User: The target is a DUF1934 domain-containing protein from Paenibacillus.

Target sequence: MTDKRTVELHIVSETGGERIERRVKADLYDKAGDVYLRYNEEESQLGRTVTTVKIGDKQLRIIRHGDTRSEQTFIPSQRLRGYYETAQGAMELYTETKQLRIKLQEQPASVTWRYDLYVSGDYAGRYKLTMTMFDV

Starting minibinder: DDDKIKERLKKLSKKLKSKLKKAKDKISSKDIKAIQRIIKAIDDYIKNGTFPGEDPEQFIIIAEIALRFLEAQEQ

Folding the sequences together gives this model.
């Protein structure tokens, strides 16, 4: 039996003095003790990509497939290698996670994380993201 | 002090435009269009204050990939 439901996913990105908010419809499901979110970007100017967010125990993994391909893993106090690929090339990423807060027992459920991004070895900014899941 | 996200994106957009102009005869029309879409998305954010369906870090990464691609065309 597949336990899948649709949520409205609110995504807030804070970086460089800016706060950017967007909302997408996502499938939320449980698999092997982890929570998954899957959504599409329908109005993206960067092409069509499906994003899968795996929320584990003290761990977050974000995977993108489509016109772009990427994988990033966020574990508190760790600097982890990832990648990002487009038709124009690929780059090695490093994410140094400063904080990860997973609040799946609250209503609405949320995940918040802060990290430093490195693109091909160069510092590319500090980011805070919050995903909040609202039942539809 | 780190640059604000809009100032960083503005610098990237200017570099992309300049490098694209120099590389147009050396790359495919598909790549030209893809890079033009990146530039337009950045410029629209700077003008309108909202990102259309993406997170800001994705724009930075994709723009850096495109810039490296264009720089590789310079001999």
């Amino acid at each position: 039996m597949t336990d899948k439901r649709t949520v409205e996913l609110h995504i807030v990105s804070e970086t460089g003095g800016e706060r950017i908010e967007r909302r997408v419809k996502a499938d939320l499901y449980d698999k092997a003790g982890d929570v998954y979110l899957r959504y599409n970007e329908e109005e993206s100017q960067l092409g069509r990509t499906v994003t899968t967010v795996k929320i584990g125990d003290k761990q977050l993994r974000i995977i993108r497939h489509g016109d772009t391909r990427s994988e990033q893993t966020f574990i508190p106090s760790q600097r982890l290698r990832g990648y990002y690929e487009t038709a124009q090339g690929a780059m090695e990423l490093y994410t140094e996670t400063k904080q990860l807060r997973i609040k799946l027992q609250e209503q609405p459920a949320s995940v918040t994380w802060r990290y430093d991004l490195y693109v091909s070895g160069d510092y590319a900014g500090r980011y805070k993201l919050t995903m909040t899941m609202f039942d539809v | 002090d780190d640059d604000k996200i809009k100032e960083r994106l503005k610098k990237l957009s200017k570099k992309l435009k300049s490098k694209l102009k120099k590389a147009k005869d050396k790359i495919s029309s598909k790549d030209i269009k893809a890079i033009q879409r990146i530039i337009k998305a950045i410029d629209d954010y700077i003008k309108n204050g909202t990102f259309p369906g993406e997170d800001p870090e994705q724009f930075i990464i994709i723009a850096e990939i495109a810039l490296r691609f264009l720089e590789a065309q310079e001999q």

Reply: Every structure and effect described here is computed rather than measured, with each outcome resting on how a model rates the predicted interface.

User: The first step changes the binder's aspartate 31 to lysine and phenylalanine 51 to histidine. Asp31 hydrogen bonds to target Gln88, while Phe51, in a loop, has no consistent partner. What happens?

Reply: Predicted affinity decreases sharply. Lys31 only grazes target Ala87, and His51 hydrogen bonds to target Gln45. Losing the Gln88 bond may contribute, but either mutation could be responsible.

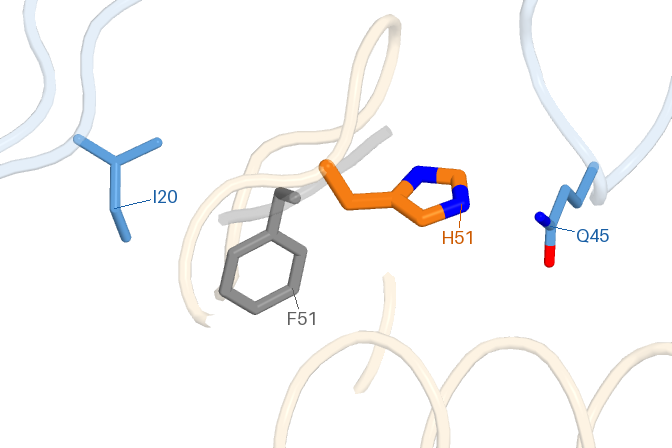
Phenylalanine 51 to histidine near target Ile20 and Gln45, with the old side chain gray, the new one orange and target residues blue. Each close-up shows one of several predicted models, with close polar atoms joined by dashes; the text goes by what most predictions agree on, which may be fewer bonds.

User: What about tyrosine 45 to asparagine with arginine 68 to methionine? Tyr45 rests on target Ile20, and Arg68 lies against target Met91 and hydrogen bonds to Ser120.

Reply: The pair ranks far worse, and the binder cannot be placed reliably. Asparagine lacks the ring and methionine the polar tip, so either loss might matter.

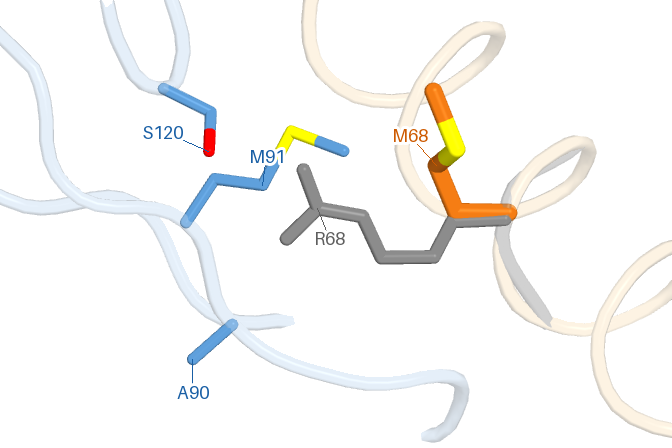
Arginine 68 to methionine, overlaid on the earlier pose, near target Ala90, Met91 and Ser120.

User: And alanine 66 to valine? Ala66, in helix 3, only brushes target Gln88.

Reply: This is predicted to be very damaging, leaving the binding mode uncertain. So faint a contact doesn't explain it, though a beta-branched side chain may sit poorly in this helix.

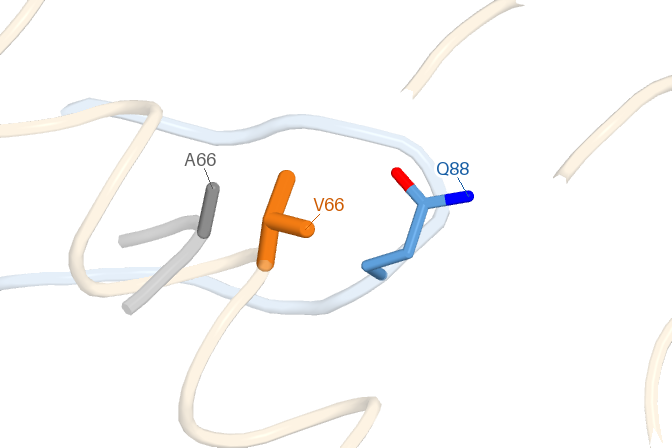
Alanine 66 to valine beside target Gln88.

User: Next come proline 52 to glutamate and arginine 68 to leucine. Pro52 skims target Glu43 and Ser44, and Arg68 meets target Met91 and Ser120.

Reply: Predicted affinity is much lower, with no dependable pose. Leucine cannot bond to Ser120, and Glu52 might repel target Glu43, but the effects can't be separated.

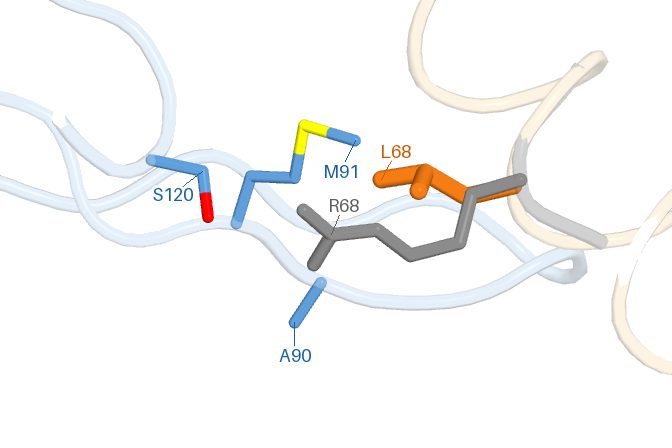
Arginine 68 to leucine, overlaid on the earlier pose, near target Ala90, Met91 and Ser120.

User: How about alanine 41 to leucine with alanine 66 to tyrosine? Ala41 nestles against target Gln45, bonding to it through its backbone, and Ala66 lies near target Gln88.

Reply: The design ranks worse. Tyr66 leans on Gln88, but Leu41 hardly reaches Gln45, and the binder shifts, losing helix 1 contacts with target Thr15, Glu18 and Ala124. The added bulk probably displaces it.

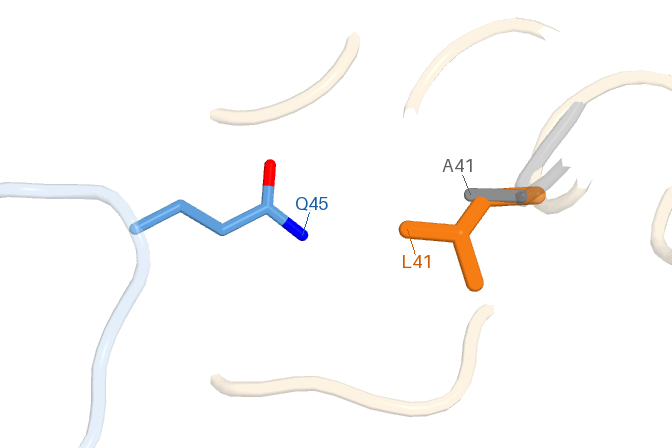
Alanine 41 to leucine beside target Gln45, with the old binder overlaid on the new pose.

User: What follows from proline 52 to glycine and aspartate 55 to threonine? Pro52 makes only glancing contacts, while Asp55 hydrogen bonds to target Ser13 and forms a salt bridge with Arg22.

Reply: The pair is predicted to be tolerated, ranking about level, and the starting design remains the incumbent. Thr55 loses both interactions, while binder Glu54 gains a bond to the backbone of target Gln45, which may compensate.

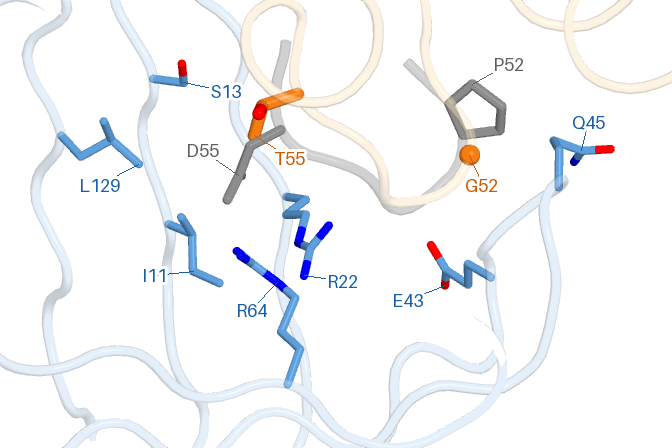
Aspartate 55 to threonine and proline 52 to glycine, with target Ser13, Arg22, Glu43 and Gln45.

User: And isoleucine 60 to valine, in helix 3? Ile60 just reaches target Ala124 and Tyr127.

Reply: Predicted affinity increases, and this becomes the incumbent. Val60 makes the same faint contacts, so they don't explain the gain. A smaller side chain may let the helix settle more comfortably.

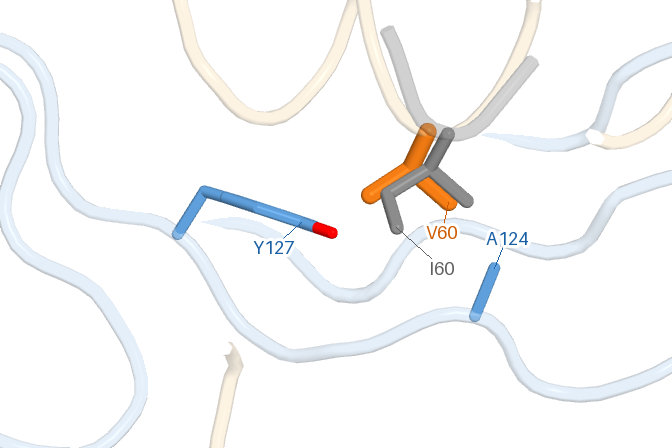
Isoleucine 60 to valine near target Ala124 and Tyr127.

User: In this incumbent, Phe51 rests on target Ile20. What does phenylalanine 51 to tyrosine do?

Reply: It ranks far worse, and no convincing complex emerges. Only a hydroxyl is added, which suggests that the ring's hydrophobic surroundings accept polar groups poorly.

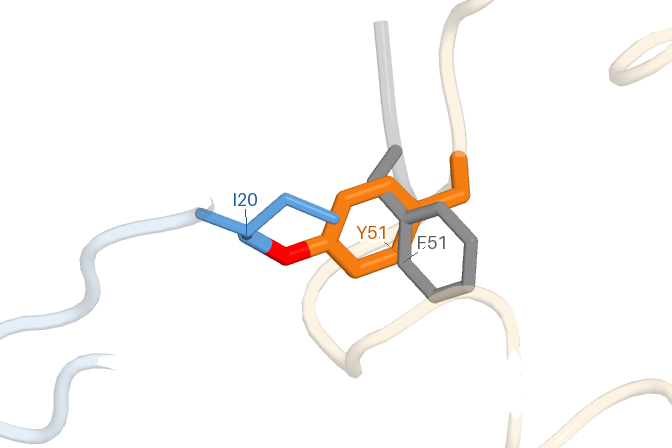
Phenylalanine 51 to tyrosine beside target Ile20.

User: Take aspartate 55 to asparagine with valine 60 to isoleucine. Asp55 pairs with target Arg22, and Val60 grazes target Ala124 and Tyr127.

Reply: Predicted affinity is lower. Asn55 loses the salt bridge, and binder Glu54 takes over Arg22, giving up its bond to target Ser44. Restoring Ile60 undoes the earlier gain, so asparagine's own effect is unclear.

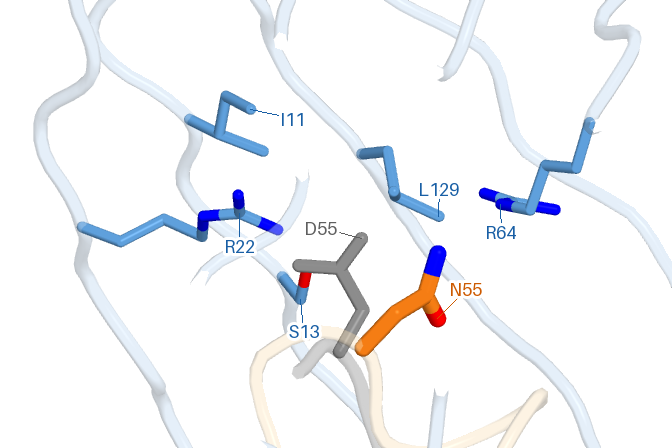
Aspartate 55 to asparagine among target Ser13, Arg22, Arg64 and Leu129.

User: What about aspartate 3 to glutamine and phenylalanine 69 to methionine? Asp3 brushes target Gly16 and Tyr123, and Phe69 lies against target Gln88.

Reply: Together they are predicted to be highly damaging. Gln3 stays near Gly16 and Met69 still meets Gln88, so the contacts reveal little. A flat ring may cover the glutamine better, but neither mutation appears alone.

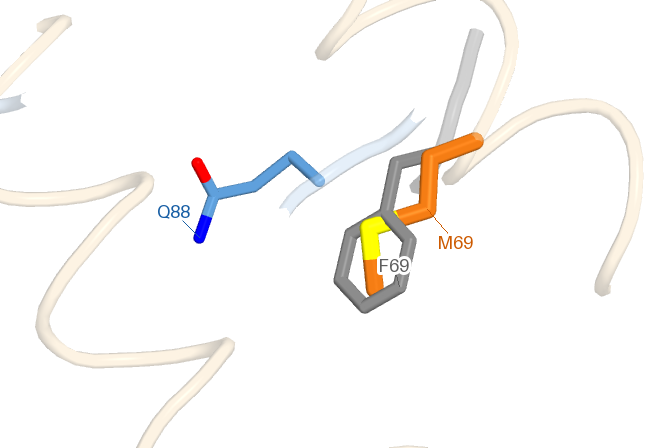
Phenylalanine 69 to methionine beside target Gln88.

User: And aspartate 31 to alanine by itself? Asp31 is the helix 2 residue that hydrogen bonds to target Gln88.

Reply: Predicted affinity decreases steeply, and the binder's placement becomes unreliable. Neither alanine nor the earlier lysine can accept a side-chain hydrogen bond, which points to the Gln88 bond as an anchor.

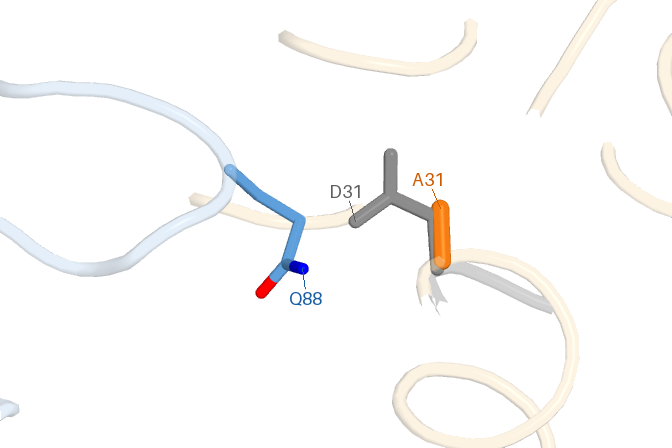
Aspartate 31 to alanine, overlaid on the earlier pose, beside target Gln88.

User: The next step has glutamate 54 to leucine and glutamine 58 to aspartate. Glu54 bonds to target Ser44 and touches Leu46, while Gln58 lies against target Arg64 and Tyr84.

Reply: This ranks better, and both mutations join the incumbent. Leu54 settles on target Gln45 and Leu46, and Asp58 forms a salt bridge with Arg64 and a hydrogen bond with Tyr84. Matching hydrophobic surfaces and pairing opposite charges could both help.

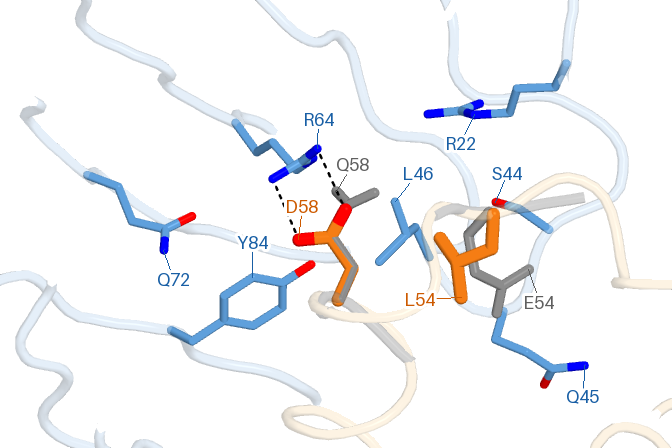
Glutamate 54 to leucine and glutamine 58 to aspartate, with target Ser44, Gln45, Leu46, Arg64 and Tyr84.

User: How do proline 52 to alanine and leucine 54 to tryptophan fare? Pro52 skims target Glu43 and Ser44, and Leu54 covers target Gln45 and Leu46.

Reply: Predicted affinity decreases. Trp54 and the Ala52 backbone both bond to Gln45, but Trp54 and binder Ile62 no longer pack against Leu46. The new bonds may not repay that loss.

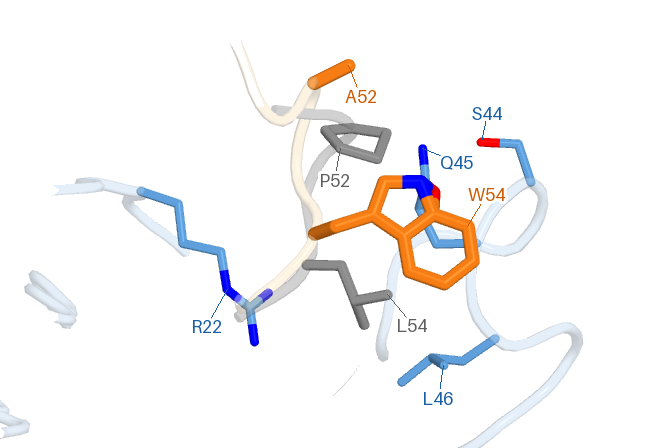
Leucine 54 to tryptophan and proline 52 to alanine, with target Arg22, Ser44, Gln45 and Leu46.

User: What about aspartate 55 to alanine alone, at the salt bridge with target Arg22?

Reply: It ranks worse. Ala55 scarcely touches Arg22, and binder Glu64 slips off target Met91. The charge pair probably helps, although the earlier threonine variant, which still had Glu54, manages without it.

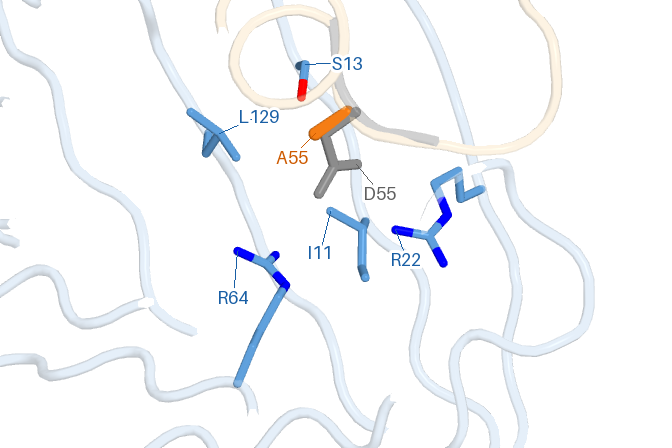
Aspartate 55 to alanine among target Ser13, Arg22, Arg64 and Leu129.

User: Now lysine 30 to serine with glutamate 57 to proline. Lys30 has no lasting target contact, while Glu57 bonds to target Tyr115 and lies against Tyr127 and Leu129.

Reply: The combination is predicted to be advantageous and becomes the incumbent. Ser30 stays clear of the target. Pro57 sits against both tyrosines, and binder Asp55 and Pro56 gain packing on target Leu129 and Tyr127, respectively. Proline plausibly suits both a helix's first turn and an aromatic surface, though Ser30 may contribute.

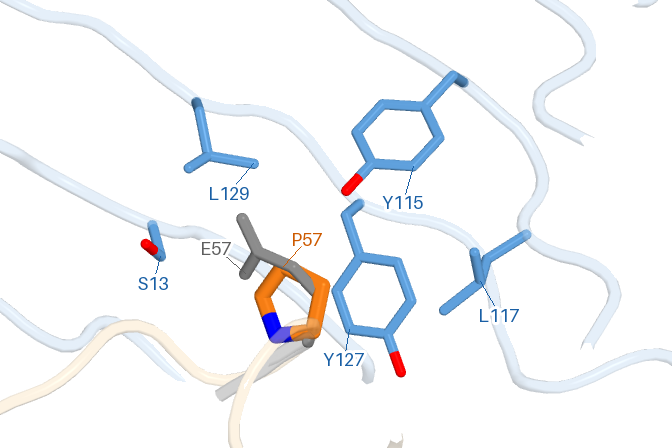
Glutamate 57 to proline near target Tyr115, Tyr127 and Leu129.

User: And valine 60 to arginine with isoleucine 61 to threonine? Val60 grazes target Ala124 and Tyr127, and Ile61 fits against target Tyr84, Leu93 and Leu117.

Reply: Predicted affinity is far lower. Arg60 bonds to the Ala124 backbone, while binder Arg8 loses its hold on target Tyr123 and Ala124, and Thr61 no longer reaches Leu117. Either competition between the arginines or a polar group in a hydrophobic patch could be the cause.

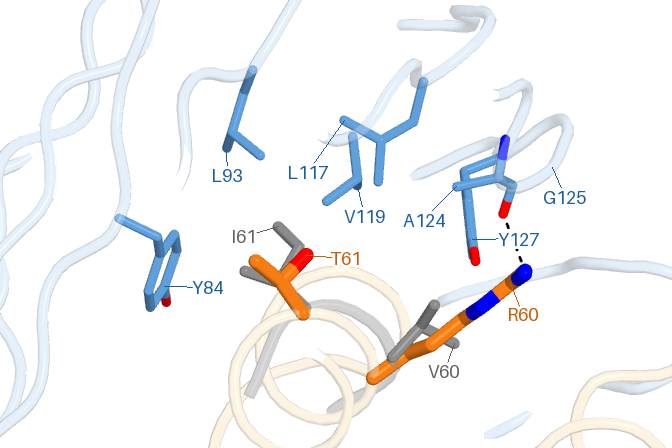
Isoleucine 61 to threonine and valine 60 to arginine, with target Tyr84, Leu93, Leu117 and Ala124.

User: What does leucine 54 to phenylalanine do, where Leu54 covers target Gln45 and Leu46?

Reply: Predicted affinity is lower. Phe54 keeps both contacts, but binder Pro56 loses target Tyr127 and Pro57 loses target Tyr115. A large ring may nudge the loop out of place, consistent with the tryptophan result.

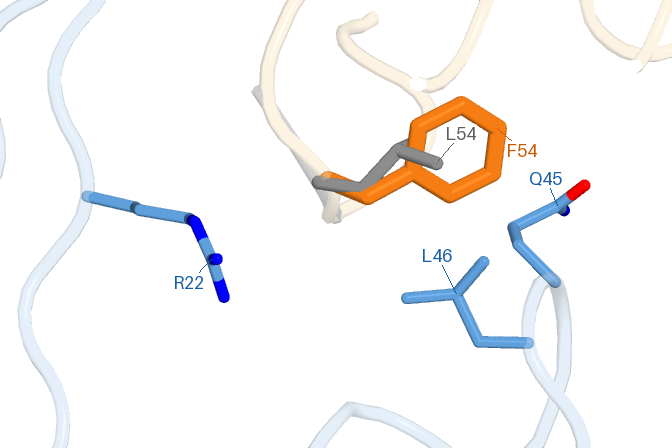
Leucine 54 to phenylalanine near target Arg22, Gln45 and Leu46.

User: What about proline 57 to glutamate with phenylalanine 59 to leucine? Pro57 rests on target Tyr115 and Tyr127, and Phe59 just brushes target Gln45.

Reply: The pair ranks worse. Glu57 bonds to target Ser13 and Leu59 has no regular partner, while the packing that binder Asp55 and Pro56 gained alongside Pro57 disappears. That supports proline here, though Leu59 may share the blame.

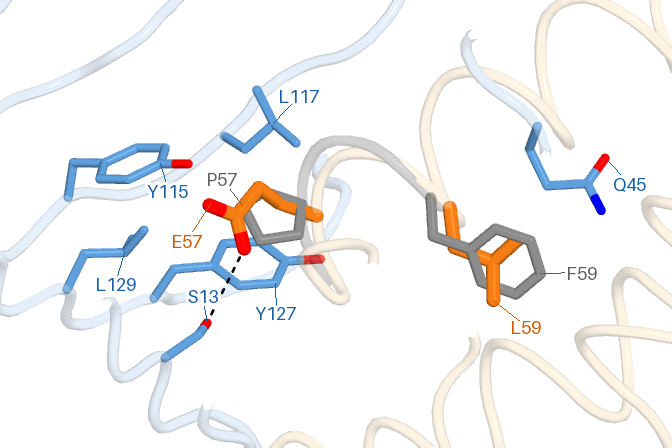
Proline 57 to glutamate and phenylalanine 59 to leucine, with target Ser13, Gln45, Tyr115 and Tyr127.

User: And isoleucine 38 to threonine with glutamate 64 to serine? Ile38 grazes target Gln45, and Glu64 lies against target Val119.

Reply: These are predicted to be damaging, so the incumbent stays. Thr38 remains near Gln45, Ser64 meets target Met91 instead of Val119, and binder Pro57 and Ile62 lose target Tyr115 and Thr86, respectively. The shorter side chains may support the helices less well.

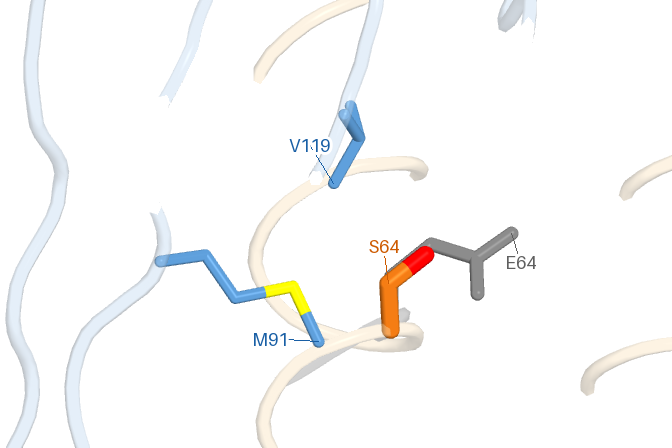
Glutamate 64 to serine near target Met91 and Val119.

User: Which design is best overall, and what does this target want?

Reply: The best carries lysine 30 to serine, glutamate 54 to leucine, glutamate 57 to proline, glutamine 58 to aspartate and isoleucine 60 to valine. It ranks far better than the start, with a confidently predicted interface.

Final sequence: DDDKIKERLKKLSKKLKSKLKKAKDKISSSDIKAIQRIIKAIDDYIKNGTFPGLDPPDFVIIAEIALRFLEAQEQ

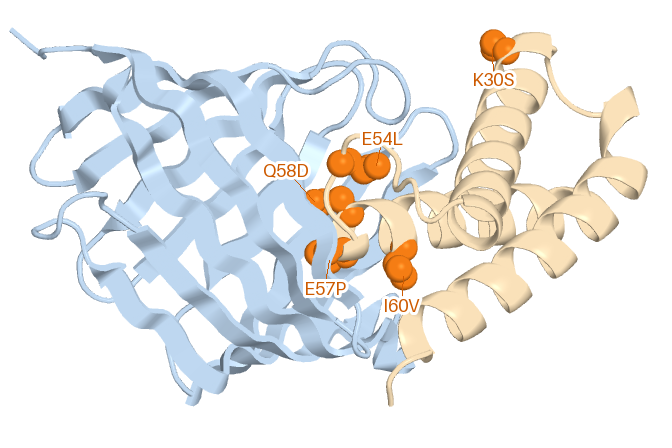
The final complex, with the target pale blue, the binder pale orange and side chains that differ from the start as orange spheres.

The binder's helix 3 and the loop before it carry most of the interface. The predictions favor compact hydrophobic side chains there: Leu54 on target Leu46, Pro56 and Pro57 against target Tyr127, Ile61 on target Tyr84, Leu93 and Leu117, and valine at position 60. They also favor an unadorned Phe51 ring on target Ile20, and acids with specific partners: Asp31 for target Gln88, Asp55 for target Arg22, and Asp58 for target Arg64 and Tyr84. The evidence for positions 57, 58 and 61, and for keeping Arg68 and Phe69, comes only from paired mutations, while Pro56 is never varied.

The predictions disfavor removing the acid at binder position 31, adding polarity at 51, placing large rings at 54 and putting valine in place of Ala66. They also warn against new hydrogen bonds that come at the cost of hydrophobic packing.